Q: A tyrosine sits on a helix in this site on the Enterococcus PTS sugar transporter, facing an antibody Fv. Which sequences are involved?

Target: MCSILLVCAGGFSTSMLLQKMQKAADEQGVRVQIEACGTGDVSYFKHYNILLLAPQTAHLEEALKEQYHMPILLIDGLDYGSLAGAAVLKKALEKYSE

Starting Fv: VH: EVQLVESGGGLIQPGGSLRLSCAASGLTISNYKMSWVRQAPGKGLEWVSVILLSGRTIYADSVKGRFTISRDNSKNTLYLQMNSLRAEDTAVYYCARLSRGDDSWGQGTLVTVSS VL: DIQMTQSPSSLSASVGDRVTITCQASQDIEIVLNWYQQKPGKAPKLLIYDASKLQTGVPSRFSGSGSGTDFTFTISSLQPEDIATYYCQQGYTFKSTFGQGTRLEIK

Predicted starting complex, target first:
Amino acid sequence: MCSILLVCAGGFSTSMLLQKMQKAADEQGVRVQIEACGTGDVSYFKHYNILLLAPQTAHLEEALKEQYHMPILLIDGLDYGSLAGAAVLKKALEKYSE
Amino acid sequence: EVQLVESGGGLIQPGGSLRLSCAASGLTISNYKMSWVRQAPGKGLEWVSVILLSGRTIYADSVKGRFTISRDNSKNTLYLQMNSLRAEDTAVYYCARLSRGDDSWGQGTLVTVSS
Amino acid sequence: DIQMTQSPSSLSASVGDRVTITCQASQDIEIVLNWYQQKPGKAPKLLIYDASKLQTGVPSRFSGSGSGTDFTFTISSLQPEDIATYYCQQGYTFKSTFGQGTRLEIK
């Protein structure tokens, strides 16, 4: 089971992106745990397998990698803006399998 | 100017049910983890429940199985459904965004569970 | 669950005194400890977060320190408006627990 954390600055699209990612995982029969948080709450999820950065938080990549030592994937701006849950999930799972 | 306004408190008999609401303005509640915290008269603060951005919910042991936190994103409103109420649930209930360095609290709504 | 134990439960002090309140966590919470002030009839107000960081707009006479399990909250020179109950709160887990509170009065 892969645990995926999306770090975002907030905004209505975050919850919908998570829902679409979970739907895609369910349709594929893949077991995942998907959560989102703001930058101040990352420590709650330091045991998660992979961290996704929204475009608005992409600049935090190096600091978060240094502090938490988690694999990090930057979400493509087009995928984020279009709420491409299946595409984001696929890239996250590919990053996890490396 | 974040504003959280709780409502739905009142007097209820033991075993009864009550639904609290927290209307938010100046923030979009689906973007944050949102919490209920209660305070019995003359007592300290007690965390009750949280709903995460994913919709995942977590409860204090004292209310687990009896209380349900939820939200309606279209109304920007947080809820606490309280069932099987007991005298020890008597408290002021606060809606809160508990974020490190950026807290927001409502002014509370009183729930009294008494015969 | 993480239990938070505050000391003392209440205290009286004079204006200008240095006031110290302690909080002990039942397990290691790193620095993820907050201090709140609550005045009668009001919601709690965050003063200190992450053990030592002063919230915006909070007077500098308030301070916090500690890590792990032992934490200290200090008012360097007590003012009349500081009459309140003070709570520590761990934010280390989602089941965010509060200390039992410390009632501060001016004698």
């Amino acid at each position: 089971m892969c645990s995926i954390l999306l770090v975002c600055a907030g905004g209505f699209s975050t919850s919908m992106l998570l829902q679409k990612m979970q739907k895609a995982a369910d349709e594929q029969g893949v077991r995942v745990q998907i959560e989102a948080c703001g930058t101040g709450d990352v420590s709650y999820f330091k045991h998660y397998n992979i961290l996704l950065l929204a475009p608005q938080t992409a600049h935090l990549e190096e600091a978060l990698k240094e502090q938490y030592h988690m694999p990090i994937l930057l979400i493509d701006g087009l995928d984020y803006g279009s709420l491409a849950g299946a595409a984001v999930l696929k890239k996250a799972l590919e990053k996890y399998s490396e | 100017e974040v504003q959280l306004v709780e409502s739905g408190g009142g007097l209820i008999q033991p075993g009864g049910s009550l639904r609290l609401s927290c209307a938010a303005s100046g923030l979009t509640i689906s973007n944050y983890k949102m919490s209920w915290v209660r305070q019995a008269p003359g007592k300290g603060l007690e965390w009750v429940s949280v709903i995460l951005l994913s919709g995942r919910t977590i409860y204090a042991d004292s209310v687990k199985g009896r209380f349900t936190i939820s939200r309606d994103n279209s109304k920007n409103t947080l809820y606490l459904q309280m069932n099987s109420l007991r005298a020890e649930d008597t408290a002021v209930y606060y809606c809160a965004r508990l974020s490190r360095g950026d807290d927001s609290w409502g002014q509370g709504t009183l729930v009294t569970v008494s015969s | 669950d993480i239990q938070m134990t505050q000391s003392p439960s209440s205290l009286s002090a004079s204006v200008g005194d240095r006031v110290t309140i302690t909080c002990q966590a039942s397990q290691d919470i790193e620095i993820v400890l907050n201090w709140y002030q609550q005045k009668p009839g009001k919601a709690p107000k965050l003063l200190i977060y992450d053990a030592s960081k002063l919230q915006t707009g909070v007077p500098s006479r308030f301070s916090g320190s500690g890590s792990g399990t032992d934490f200290t909250f200090t008012i360097s020179s007590l003012q009349p408006e500081d009459i309140a109950t003070y709570y520590c709160q761990q934010g280390y887990t989602f089941k965010s627990t509060f200390g039992q509170g410390t009632r501060l009065e001016i004698k």

A: The target's Tyr44 meets both heavy chain (HC) and light chain (LC). Numbering is sequential along each chain, and residues without HC or LC belong to the target. All structures and effects here come from a prediction model, and real binding may differ. Each step is compared with the parent sequence, the best design so far.

Q: LC Glu30, in CDR-L1, forms a salt bridge with Lys46 on a target loop. Does E30D bind more tightly or more loosely?

A: Far more loosely, by prediction, and no reliable pose emerges. Aspartate keeps the charge with less reach, which may matter in this starting interface.

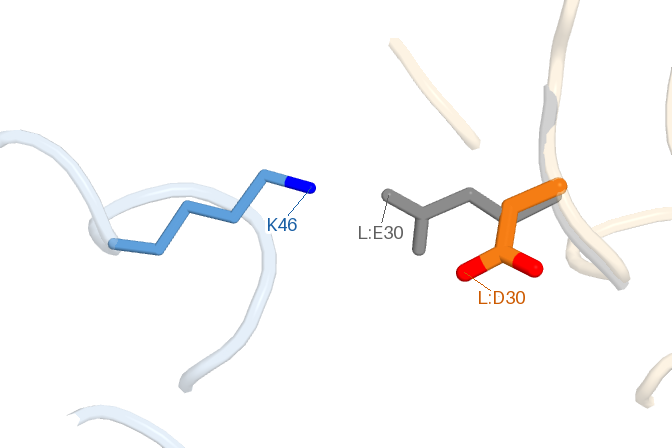
LC E30D overlaid on the parent's pose near Lys46, with the old side chain gray, the new orange and target residues blue. Throughout, dashed lines are the polar contacts of just the one model drawn; the text counts only contacts that most of the models share.

Q: LC Phe94, in CDR-L3, rests against Tyr44 and Phe45. How would you categorise F94V?

A: Affinity-reducing in the model, with the pose uncertain. Valine is probably too small to cover those two rings.

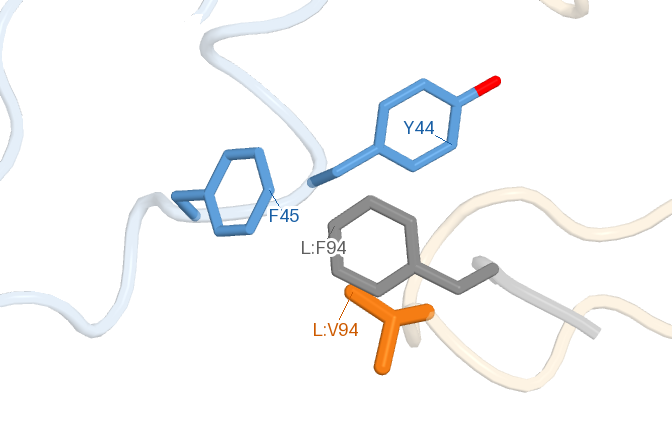
LC F94V with Tyr44 and Phe45.

Q: HC Lys33, in CDR-H1, lies against Tyr44. Is K33L worth keeping?

A: Yes, predicted binding improves, so it enters the parent sequence. Leucine touches Cys37, Asp41, Tyr44 and Phe45, and this largely nonpolar patch likely prefers an uncharged side chain. Elsewhere, HC Ser54 gains contact with Leu18, HC Arg100 with Gly40, and LC Tyr92 with Lys46.

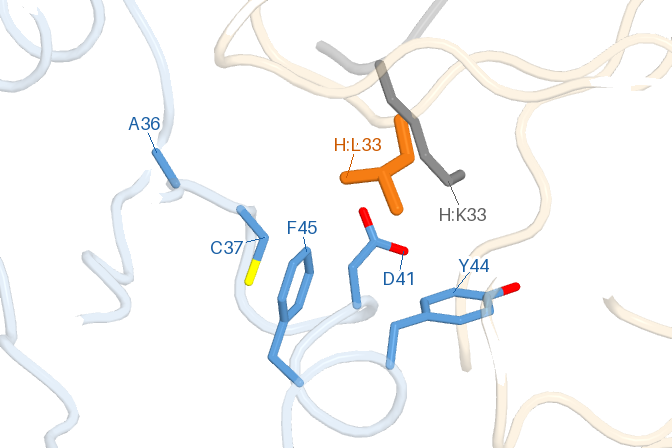
HC K33L among Cys37, Asp41, Tyr44 and Phe45.

Q: In this parent, LC Glu30 leans on Lys46 and pairs with its charge. Is E30D tighter or looser here?

A: Neither; expected binding is about the same. Aspartate retains both interactions, though HC Ser54 loses Leu18. Perhaps HC Leu33 steadies the interface enough to tolerate the shorter acid.

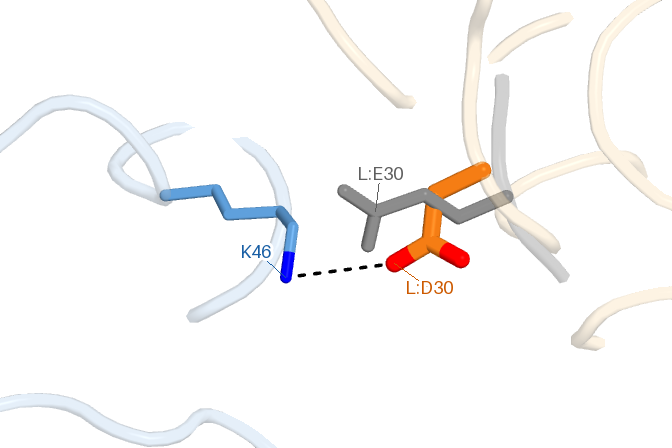
LC E30D beside Lys46.

Q: HC Ser99, in CDR-H3, hydrogen-bonds to Asp41. Which category fits S99A?

A: Affinity-reducing, as computed. Alanine lacks the hydroxyl and only grazes Asp41. HC Leu53 also loses its backbone bond to Glu35, HC Ser54 its Leu18 contact and HC Arg100 its packing on Gly40, suggesting that the hydroxyl helps seat the heavy chain.

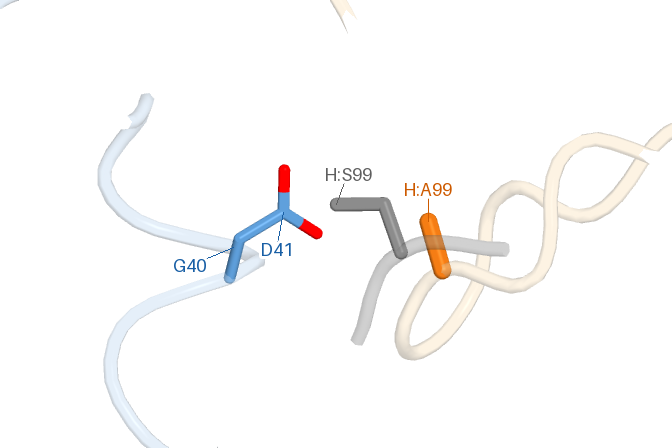
HC S99A near Gly40 and Asp41.

Q: HC Leu52, in CDR-H2, lies along Glu35 on a target strand. Would L52N be worth adopting?

A: No, predicted binding declines sharply, and the model cannot place the antibody with confidence. A shorter, polar amide probably cannot replace leucine's nonpolar surface.

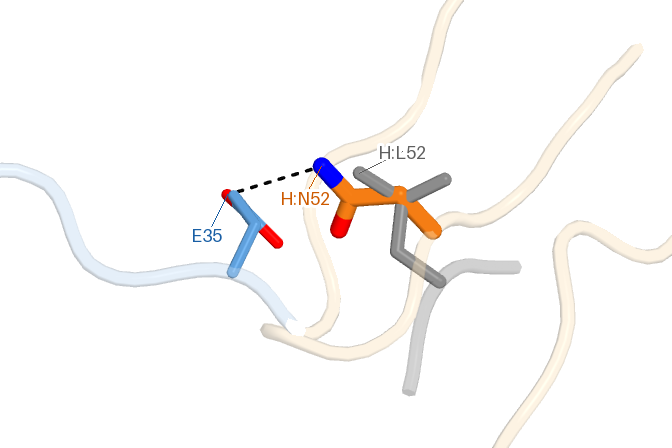
HC L52N next to Glu35.

Q: Does E30Q, at the LC glutamate paired with Lys46, tighten or loosen binding?

A: Neither, according to the model. Glutamine makes no lasting target contact, so this salt bridge appears dispensable in the current parent.

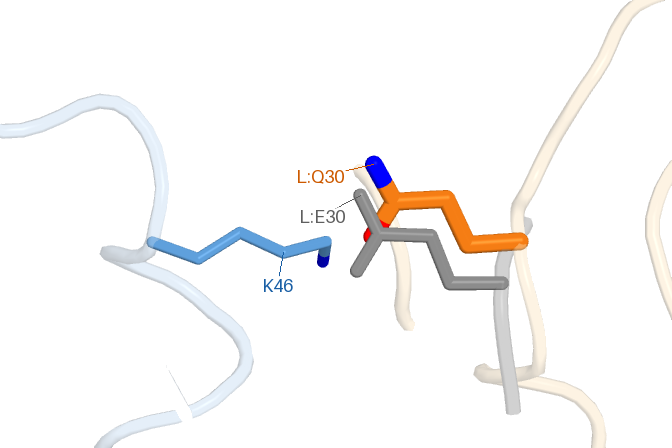
LC E30Q near Lys46.

Q: LC Tyr92, in CDR-L3, also rests on Lys46. How do you classify Y92E?

A: Affinity-enhancing by prediction, and it joins the parent sequence. Glutamate keeps the contact and adds a salt bridge. Either the new charge or the removal of the bulky ring could be responsible.

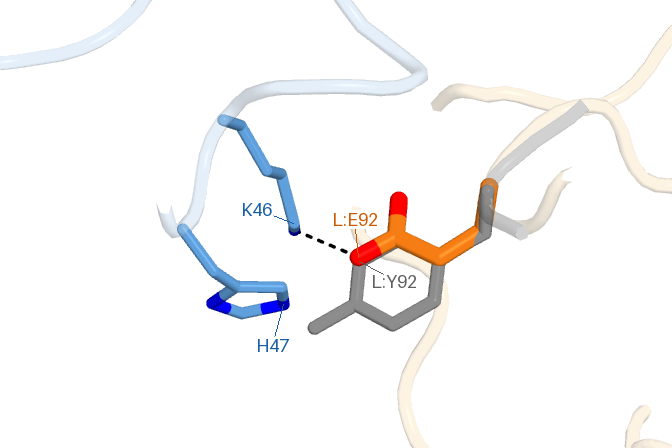
LC Y92E with Lys46 and His47.

Q: LC Glu92 now makes that bridge to Lys46. Should E92F be kept?

A: No, modelled binding declines. Phenylalanine touches Lys46 without pairing with its charge, and HC Asn31 loses Gly10. A ring seems less suited to this polar spot.

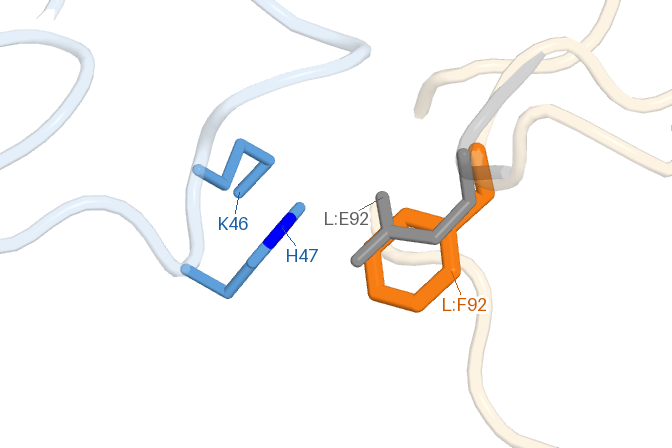
LC E92F with Lys46 and His47.

Q: HC Leu53, in CDR-H2, contacts Ala36. Does L53Y bind more or less tightly?

A: Less tightly, the model predicts. Yet tyrosine touches Thr14, Leu18 and Ala36, hydrogen-bonds to the Ser15 backbone, and bonds to Glu35 through its own backbone. These contacts do not explain the decline, though the ring may be too bulky.

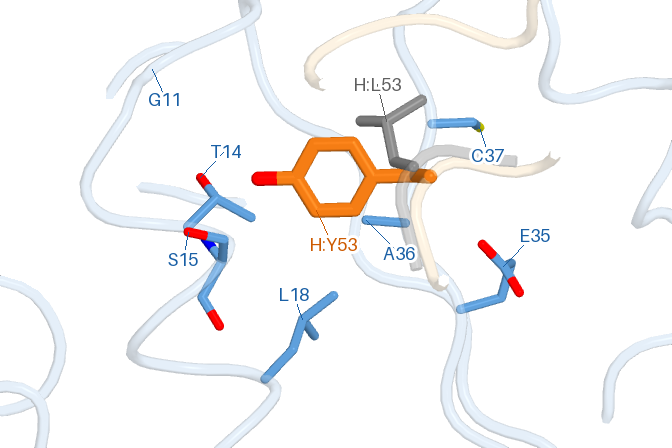
HC L53Y among Thr14, Ser15, Leu18, Glu35 and Ala36.

Q: HC Leu33 sits against Asp41, Tyr44 and Phe45. What category does L33G fall into?

A: Strongly affinity-reducing in the prediction, with no dependable pose. Removing the side chain presumably leaves a hollow beside the aromatic pair.

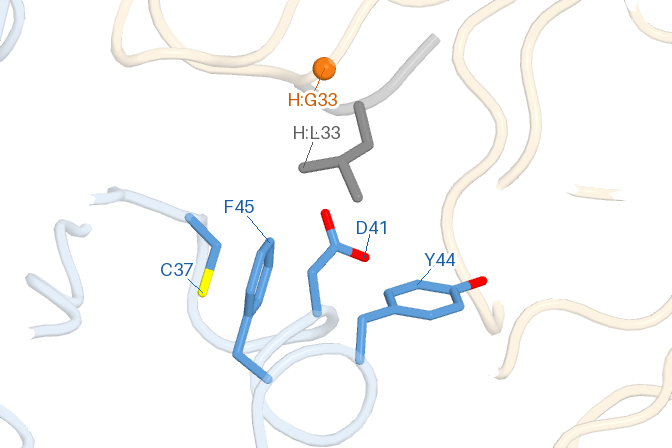
HC L33G with Cys37, Asp41, Tyr44 and Phe45.

Q: HC Arg100, in CDR-H3, touches and hydrogen-bonds to Ser43, and shares a backbone-to-backbone bond with Gly40. Is R100K worth having?

A: Yes, computed binding improves, and the parent sequence takes it on. Lysine preserves both bonds while its packing shifts from Ser43 to Gly40. Its slimmer tip may fit better at the same charge.

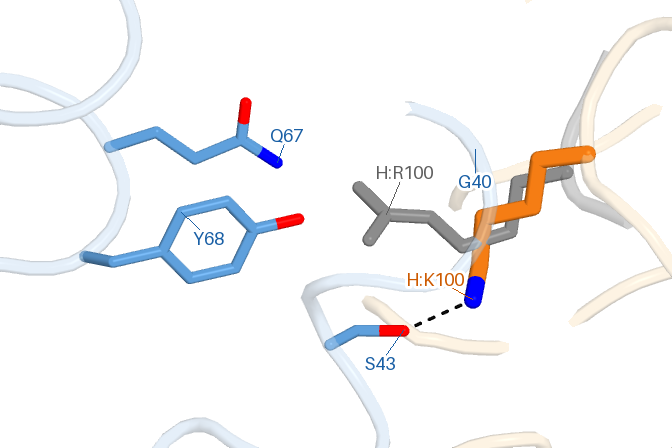
HC R100K near Gly40, Ser43, Gln67 and Tyr68.

Q: HC Ser54, in CDR-H2, touches Leu18 and bonds to Glu35 through both backbone and side chain. Tighter or looser with S54D?

A: Much looser, as predicted, and no trustworthy pose results. Aspartate replaces a hydrogen-bond donor with a negative charge that likely repels Glu35.

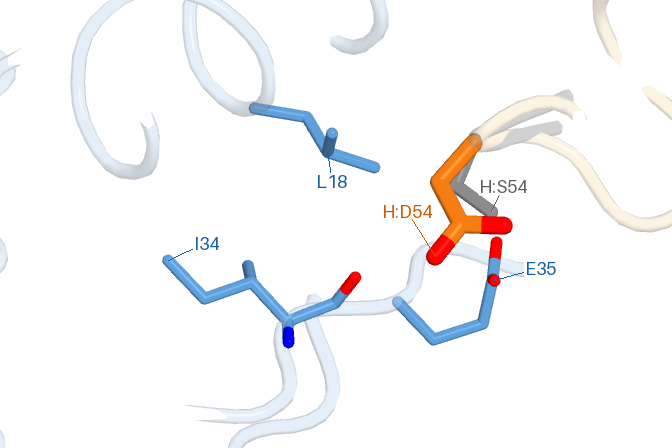
HC S54D overlaid on the parent's pose near Leu18, Ile34 and Glu35.

Q: HC Leu52 still lies along Glu35. How is L52N categorised in this parent?

A: Strongly affinity-reducing again in the model, and the pose remains unresolved. The gains elsewhere apparently cannot offset losing this leucine.

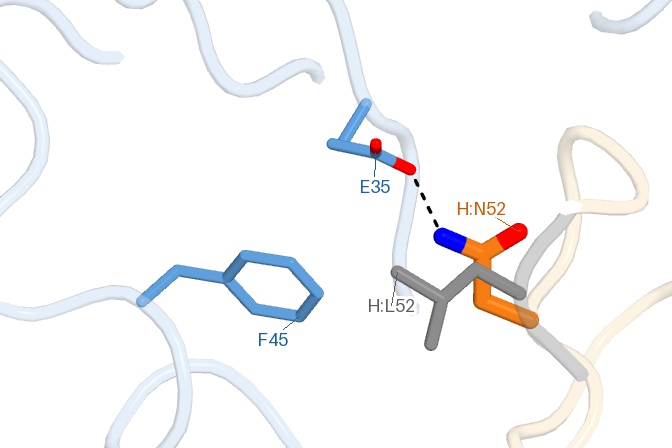
HC L52N with Glu35 and Phe45.

Q: HC Leu53 contacts Ala36, and its backbone bonds to Glu35. Does L53I merit keeping?

A: Yes, expected binding improves, so it passes into the parent sequence. Isoleucine holds both interactions and adds Ser15, while the LC Gly91 backbone gains a bond to Ser43. Compact branching may suit this space between helix and strand.

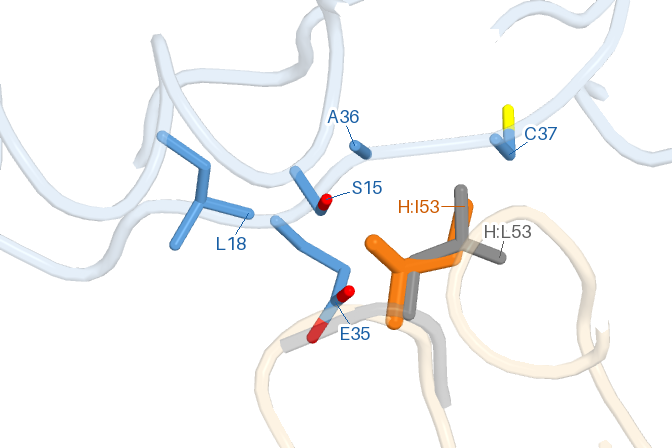
HC L53I among Ser15, Leu18, Glu35 and Ala36.

Q: HC Leu52 now touches Phe45 as well as Glu35. Is binding tighter or looser with L52E?

A: Looser, by prediction. Glutamate keeps both contacts but brings like charge close to Glu35. Together with asparagine, this points to a preference for nonpolar side chains.

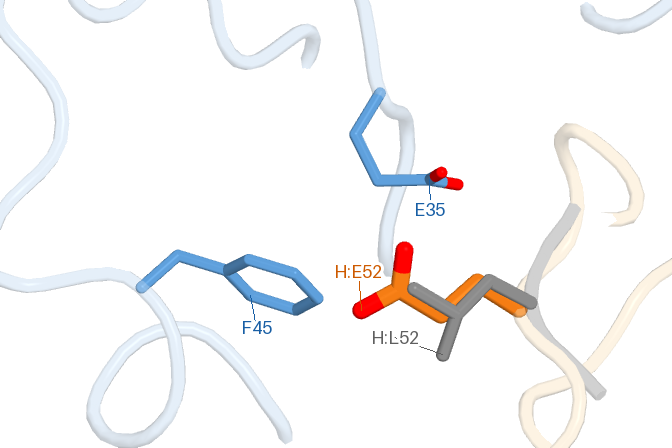
HC L52E with Glu35 and Phe45.

Q: HC Asn31, in CDR-H1, rests on Gly11 in a target loop. How would you class N31I?

A: Affinity-reducing, as modelled. Isoleucine touches Gly11 and Phe12, and HC Thr28 also reaches Phe12, so the contacts leave the decline unexplained. The loop's backbone may prefer a polar neighbour.

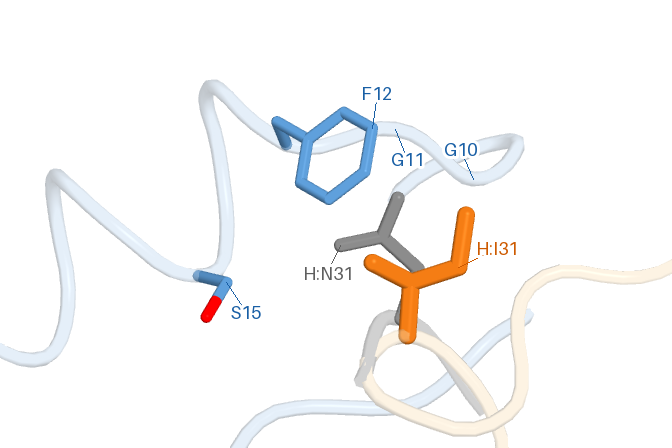
HC N31I near Gly10, Gly11, Phe12 and Ser15.

Q: LC Glu92 packs against Lys46 and forms a salt bridge with it. Is E92S worth adopting?

A: Not especially; predicted binding barely changes, and glutamate stays. Serine only brushes Ser43, Tyr44 and Lys46, and HC Arg56 loses its Gln33 contact and Glu35 salt bridge. Avoiding a ring at LC position 92 may therefore matter more than supplying a charge.

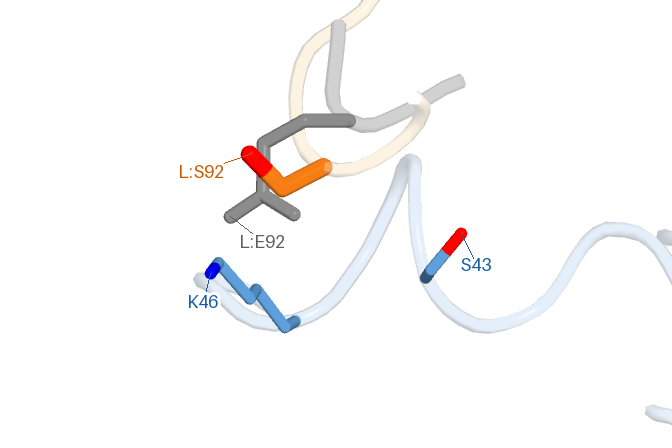
LC E92S near Ser43 and Lys46.

Q: Which design is best overall?

A: The one carrying HC K33L/L53I/R100K and LC Y92E. It is predicted to bind far better than the start, with a confidently modelled interface.

Final Fv: VH: EVQLVESGGGLIQPGGSLRLSCAASGLTISNYLMSWVRQAPGKGLEWVSVILISGRTIYADSVKGRFTISRDNSKNTLYLQMNSLRAEDTAVYYCARLSKGDDSWGQGTLVTVSS VL: DIQMTQSPSSLSASVGDRVTITCQASQDIEIVLNWYQQKPGKAPKLLIYDASKLQTGVPSRFSGSGSGTDFTFTISSLQPEDIATYYCQQGETFKSTFGQGTRLEIK

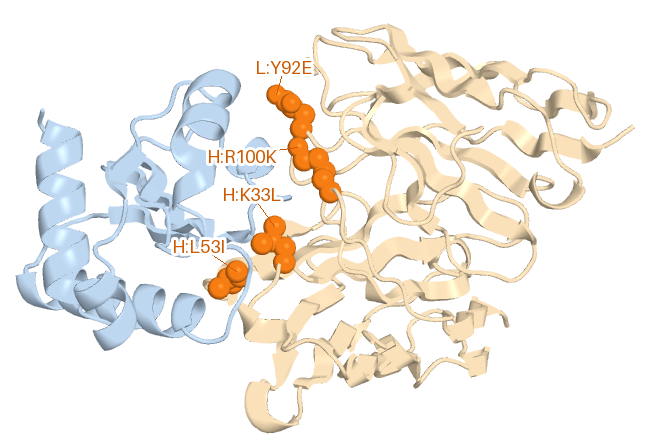
The final complex, with the target pale blue, the binder pale orange and the changed side chains as orange spheres.

Q: What does this target want from a binder?

A: The predictions favor substantial nonpolar side chains around Tyr44 and Phe45: HC Leu33, HC Leu52 and LC Phe94. Along the Glu35 strand, they favor compact HC Ile53 and a small hydrogen-bond donor, HC Ser54. HC Ser99 supplies a hydroxyl to Asp41, HC Lys100 fits against Gly40 and Ser43, and polar HC Asn31 suits the Gly11 loop. Near Lys46, polar side chains serve at LC positions 30 and 92, and either salt bridge appears individually expendable once HC Leu33 is present.

They disfavor acids beside Glu35, polar replacements for HC Leu52, drastic shrinking at HC 33 or LC 94, and aromatic rings at HC 53 or LC 92. Extra contacts alone do not ensure better predicted binding.